# Tuning a minibinder against an ArsR/SmtB family regulator

The target was a metalloregulator ArsR/SmtB family transcription factor from *Spirosoma arboris*.

Target sequence: MHTSRLKKSFDFQTSPRLMNPEEHQRIRAASLLKVLANPIRIQIIQLLVEEGRLNVSFIQSHLKISQALTSTYLIKMADHGLLSSSRKGKAIYYDLADPVLVDIIKLLFRLPSLY

Starting binder: QNSPEEAEEDYEEFMAEFKKITEEARELAKKVGDEKEFDDLYKAGKEKGEELRASGVSREERRAKLEDQLQAARELKEIYKAQQ

Computed backbone of the complex, before any changes:
Amino acid sequence: MHTSRLKKSFDFQTSPRLMNPEEHQRIRAASLLKVLANPIRIQIIQLLVEEGRLNVSFIQSHLKISQALTSTYLIKMADHGLLSSSRKGKAIYYDLADPVLVDIIKLLFRLPSLY
Amino acid sequence: QNSPEEAEEDYEEFMAEFKKITEEARELAKKVGDEKEFDDLYKAGKEKGEELRASGVSREERRAKLEDQLQAARELKEIYKAQQ
């Protein structure tokens, strides 16, 4: 009787200077998740899911945090592609950049371990 | 209603408290792997303090905006604590 040695779980690249498309996608996914790993940023996404596009002042009033931190987070999230921004007069508005984020957040909050 | 001496005094008070809060927050940021983002927020807060020092706004407006920056730093520290 012989034990199978298949699927050692290592996947070595023959050319380590080049990444295949799947490795690129995993790195980008990890970067996205790192930006989401913040309770206030999750709250911002939940608010935008519920209310749609909002200006900075409205978002700040619901978060009940400083304007400086609110603006910093919104700019960071937009820079990472989570939010889109648009200008209307003197106000800056934010919305979710992709409707897929709605599904991601809803599924996350279905995890039993959160409860 | 604002003197250069008052602006300098407000700036020095802000920077002393800001550095105290952010020193604690930086250590927490290291533990959660967020040091680069913390450094960006620290630089932005310093730049805001310097901007308000030179801005010519009323003392009341300067102090309110400096306090908002201190609150942002305190809030950041608490966020990192919650992730420990």

However plausible, the structures and binding effects described here were all computed, not measured.

## Binder helices 2 and 3

The first mutant, E37K/I79V, fell far short of the starting design in silico. Binder Glu37, on helix 2, had formed a salt bridge with target Arg41 and rested against Lys76, while Ile79, on helix 3, had covered target Pro39, Ile40 and Tyr73. The mutant could not be placed reliably. A lysine facing basic residues probably caused repulsion, though the smaller valine may also have mattered.

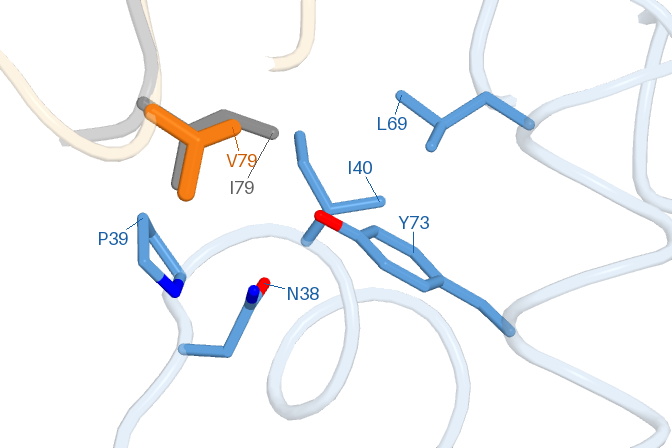
I79V overlaid on the earlier pose near target Pro39, Ile40 and Tyr73, with the old side chain gray, the new one orange and target residues blue. Here and below, any dashes link polar atoms that lie close in one sampled model; the discussion ignores those that don't recur across predictions.

D68G was expected to be a much weaker binder than the start. Asp68, on binder helix 3, had hydrogen-bonded to the backbone of target Gln67 and Ala68. Carboxylates suit the exposed amides at the beginning of a helix, and glycine's inability to cap them may explain why no dependable binding mode emerged.

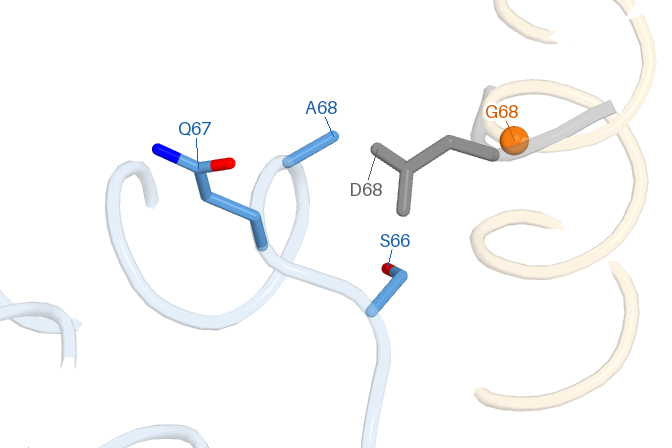
D68G beside target Ser66, Gln67 and Ala68.

D34L also underperformed badly in silico, leaving the binder's placement uncertain. Asp34, on binder helix 2, had made no lasting contact with the target, so the contacts did not explain the result.

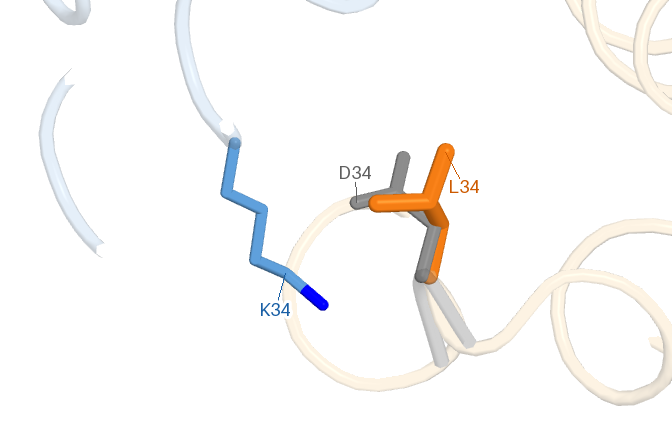
D34L overlaid on the earlier pose near target Lys34.

With D34E/L41Y, predicted binding was again far weaker and the arrangement unresolved. Leu41, on binder helix 2, had leaned against target Thr72. A tyrosine ring may have been too bulky there, but its effect could not be separated from that of lengthening Asp34.

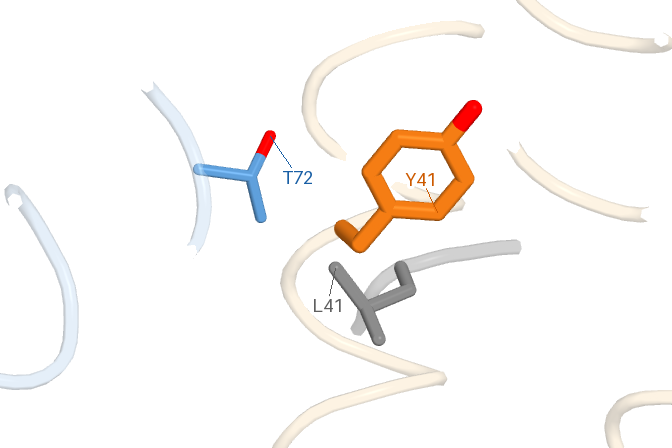
L41Y next to target Thr72.

D68A underperformed the start by a wide margin in silico and gave no trustworthy complex. Alanine favors helices, so glycine's flexibility was unlikely to be the whole problem earlier. Both changes removed the carboxylate that had held the backbone of target Gln67 and Ala68.

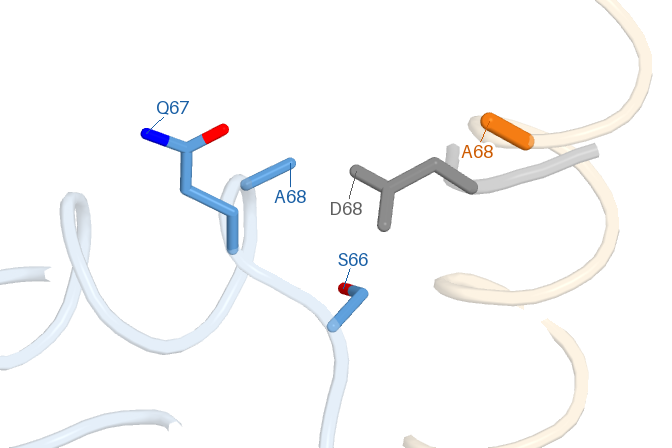
D68A with target Ser66, Gln67 and Ala68.

## Around target Ser66, Thr72 and Lys76

L41I/E75D was expected to be a stronger binder and became the running best. Binder Ile41 still met target Thr72. On helix 3, Asp75 kept the packing against target Ile65 and the hydrogen bond to the Ser66 backbone, but gave up glutamate's other contacts with that serine. Binder Glu37 gained a salt bridge to target Lys76, the binder's Ala72 backbone bonded to Ser66, and binder Gln83 lost its bond to the target's Ala37 backbone. The shorter acid may have let helix 3 settle closer, although neither change was tested alone.

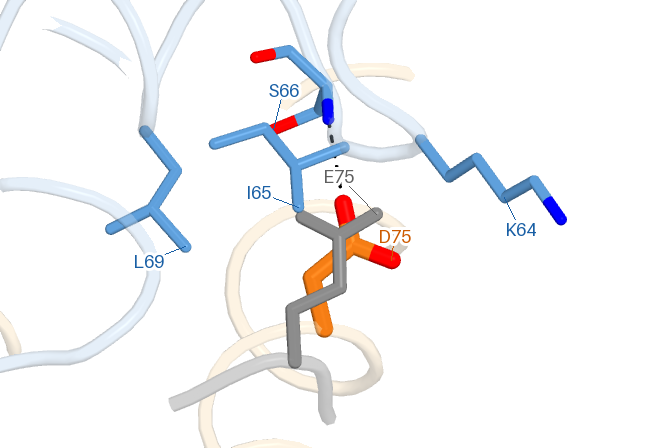
E75D beside target Ile65, Ser66 and Leu69.

E37Q/I41K/Q71K/A72N greatly underperformed the running best in silico. The changes neutralized the acid paired with target Arg41 and Lys76, put lysines where the binder had touched Thr72 and Ser66, and replaced the methyl group against target Leu69 with a polar amide. No convincing complex was found, and any of these could have been responsible.

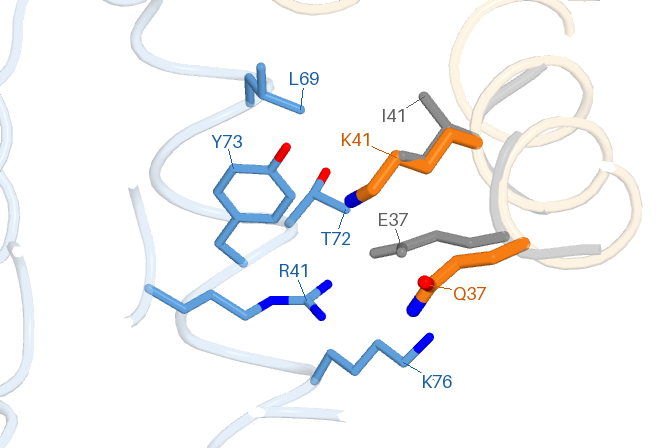
E37Q and I41K overlaid on the earlier pose near target Arg41, Thr72 and Lys76.

E37D outperformed the running best in silico and was carried forward. Binder Asp37 kept the salt bridges to target Arg41 and Lys76 and also lay against that lysine. Nearby, binder Asp40 gained a salt bridge to Lys76, and binder Ile41 reached target Leu69. The same charge on a shorter side chain apparently seated helix 2 more snugly.

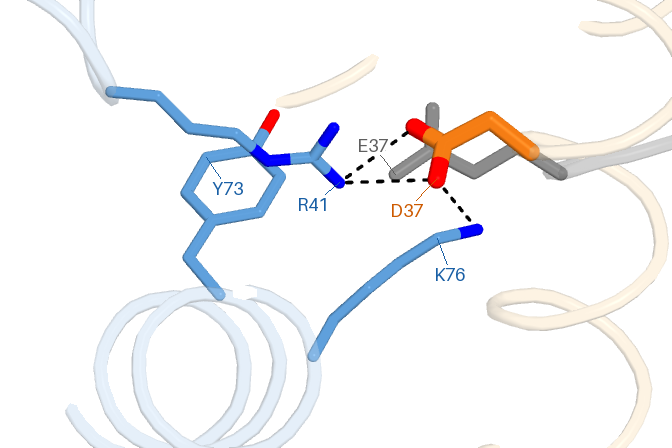
E37D among target Arg41, Tyr73 and Lys76.

For D75E/Q83A, the prediction was a much weaker binder. Binder Glu75 recovered its earlier contacts with target Ser66, but the bond from the binder's Ala72 backbone to that serine disappeared. At the end of helix 3, Ala83 lost glutamine's contact with target Pro39. Either loss could have outweighed what glutamate restored.

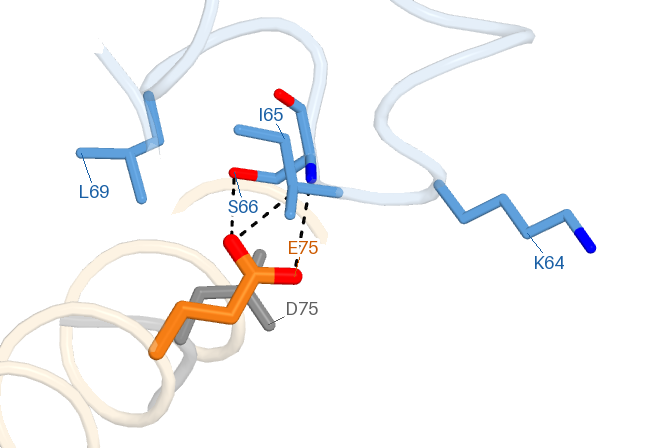
D75E near target Ile65, Ser66 and Leu69.

T22S/A72G came out ahead in silico, and both changes were kept. Binder position 22, on helix 1, had no persistent target contact before or after. Gly72 lost alanine's packing against target Ala68 and Leu69 but retained the backbone bond to Ser66. Binder Asp68 added its own backbone bond to Ser66 and packing against target Gln67, while binder Ile41 let go of Leu69. Removing the methyl group may have eased the approach to the target loop, though a contribution from Ser22 remained possible.

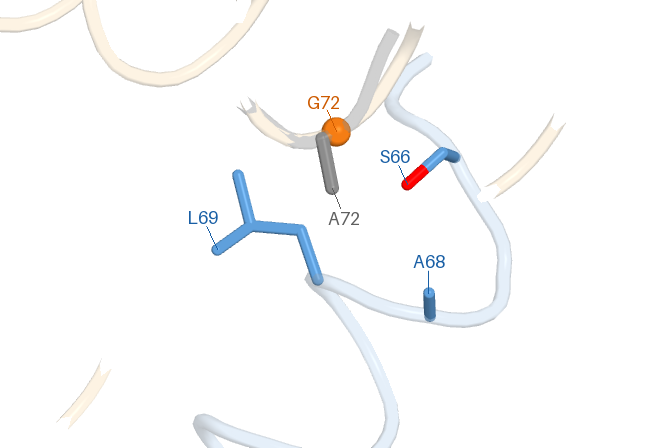
A72G facing target Ser66, Ala68 and Leu69.

I41L/A44I/D75Q/L76I was expected to bind far more weakly. Binder Leu41 spread across target Thr72, Tyr73 and Lys76, Ile44 reached target Thr72 and Ile75, and Ile76 settled against target Leu69. Binder Gln75 preserved aspartate's contacts without its charge. However, binder Asp68 and Gln83 stopped packing against target Gln67 and Pro39, respectively. The added hydrophobic contact may have come at the expense of the fit along helix 3.

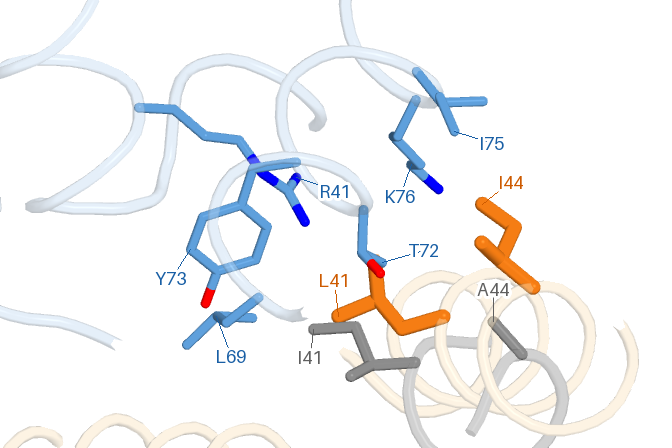
I41L and A44I near target Thr72, Tyr73, Ile75 and Lys76.

## Target Pro39, Lys34 and the neighboring surface

I79V/Q83L underperformed the running best in silico. Binder position 79 switched from target Ile40 to Pro39, which Leu83 also touched, as glutamine had. Helix 2 gained contacts, including a bond from the binder's Gly33 backbone to target Lys34, without net benefit. Valine may have been too short to reach Ile40, but its effect was not isolated.

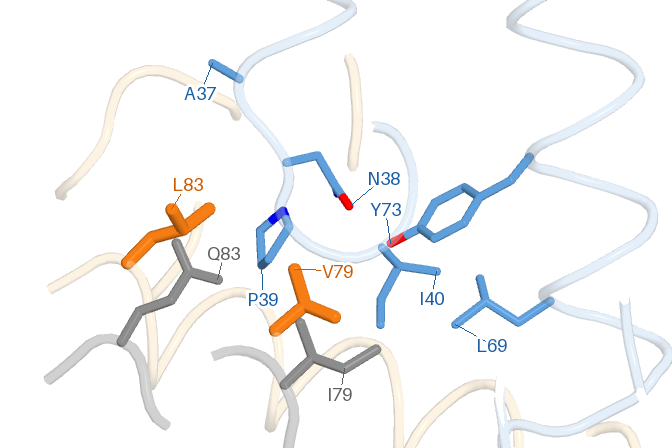
I79V and Q83L around target Pro39, Ile40 and Tyr73.

K36E/D39E/E61T/K77V was predicted to be a stronger binder and took over as the running best. Binder Lys36 had lacked a stable partner, whereas Glu36 formed a salt bridge with target Lys34, extending the acidic face of helix 2. The other changed positions made no sustained target contact in either form. The charge reversal was the most visible explanation, though the gain belonged to the whole set.

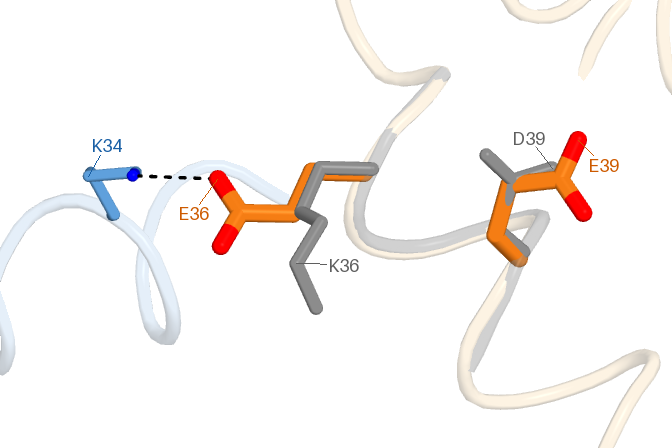
K36E and D39E with target Lys34.

E36K/D40Y/I41L/Q83K trailed far behind in silico. Binder Lys36 lost the salt bridge to target Lys34, and Tyr40 traded the one to target Lys76 for packing against that lysine and Thr72. Binder Leu41 added contacts with target Leu69 and Tyr73, and Lys83 bonded to the target's Ala37 backbone. These additions probably could not make up for removing negative charge opposite a basic surface.

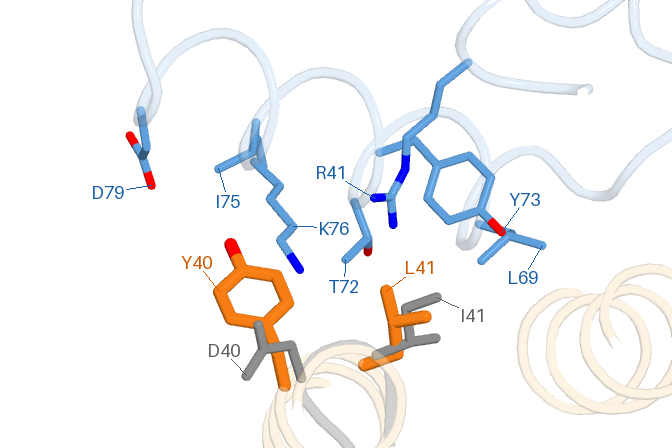
I41L and D40Y near target Leu69, Thr72, Tyr73 and Lys76.

## The target surface from Ser66 to Tyr73

Much weaker binding was expected of Q71M/L76F. Binder Gln71 had rested against target Ser66, which methionine only grazed, and Phe76 engaged target Leu69 and Tyr73 as faintly as leucine had. Binder Asp68 lost its backbone bond to Ser66, and Glu36 swung from target Lys34 to Lys76. The new side chains seemed to disturb the fit while adding no useful packing.

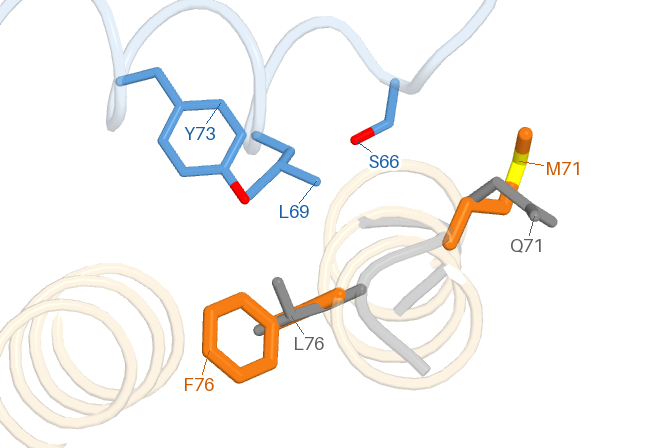
L76F and Q71M opposite target Ser66, Leu69 and Tyr73.

D68E underperformed in silico. Binder Asp68 had hydrogen-bonded with target Ser66, Gln67 and Ala68, but glutamate merely brushed them. The charge was unchanged, so this result, together with those for glycine and alanine, suggested that the site needed a carboxylate at aspartate's particular reach.

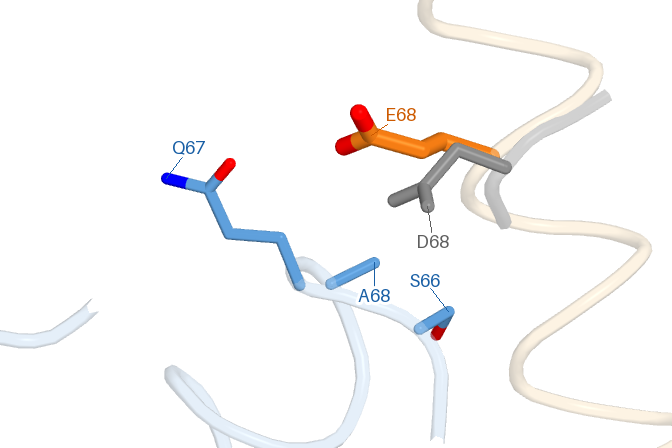
D68E alongside target Ser66, Gln67 and Ala68.

## Around target Asn38, Pro39 and Arg41

D37Y/Q83F was predicted to be a far weaker binder. Binder Tyr37 lay against target Arg41, Tyr73, Lys76 and His80 and bonded to the backbone of Tyr73 and Met77, but aspartate's salt bridges were gone. Binder Phe83 covered target Asn38 and Pro39. Elsewhere, binder Asp34 paired with Arg41, while Asp68 lost its backbone bond to target Ser66. Broad aromatic contact appeared to be a poor substitute for a well-placed charge.

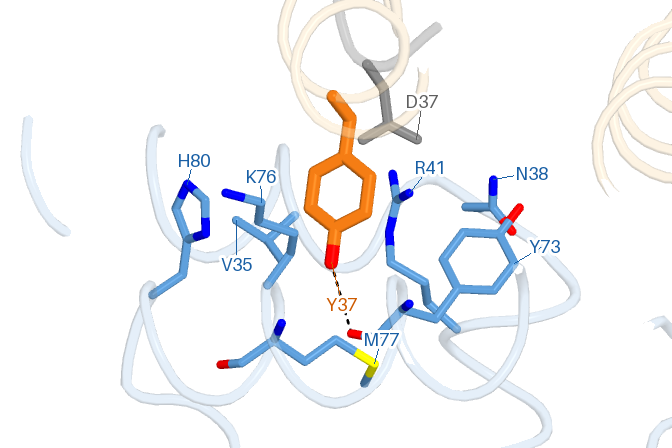
D37Y among target Arg41, Tyr73, Lys76, Met77 and His80.

L76A/Q83F fell below the running best in silico. Binder Phe83 again met target Asn38 and Pro39, while Ala76 only skimmed target Leu69. Binder Ile41 came away from target Thr72, and Asp68 again lost its backbone bond to Ser66. Both Phe83 mutants shared that loss, hinting that the ring shifted helix 3, although each carried another change.

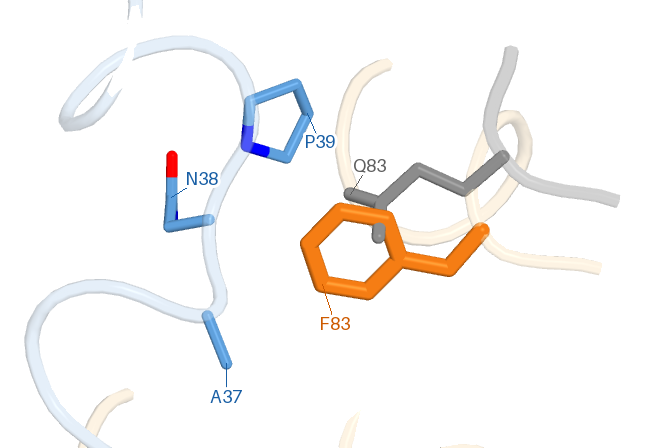
Q83F beside target Ala37, Asn38 and Pro39.

## The whole interface

The best design carried T22S/K36E/E37D/D39E/L41I/E61T/A72G/E75D/K77V. It was expected to be a much stronger binder than the start, and its interface was modelled with confidence.

Final binder: QNSPEEAEEDYEEFMAEFKKISEEARELAKKVGDEEDFEDIYKAGKEKGEELRASGVSRETRRAKLEDQLQGARDLVEIYKAQQ

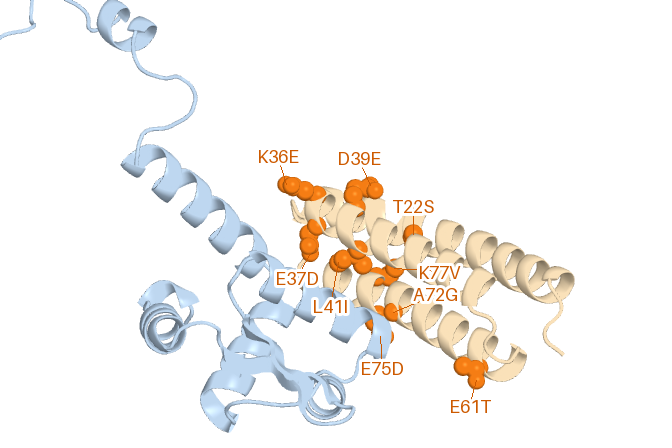
The final complex, with the target pale blue, the binder pale orange and side chains that differ from the start as orange spheres.

On binder helix 2, the predictions favored acids facing the target's basic residues: Glu36 for Lys34, Asp37 for Arg41 and Lys76, and Asp40 for Lys76. At position 37, a single change showed a preference for aspartate over glutamate. Beside these acids, a medium-sized aliphatic residue, Ile41, suited target Thr72.

On helix 3, the best-supported preference was for Asp68 against the backbone of target Gln67 and Ala68, since glycine, alanine and glutamate each underperformed alone. Binder Gln71, the tiny Gly72 and the short acid Asp75 fitted around the target's Ile65–Ser66 loop. Farther along, hydrophobic Ile79 covered target Ile40 and Tyr73, and Gln83 met target Pro39. Apart from Asp68, these preferences rested on combined changes and were less certain.

The predictions disfavored mutants that neutralized or reversed the interface acids, or that brought aromatic or other bulky groups into the contact surface. Several underperforming mutants gained packing, which suggested that matching charges and short, accurately placed polar groups mattered more to this target than extra contact.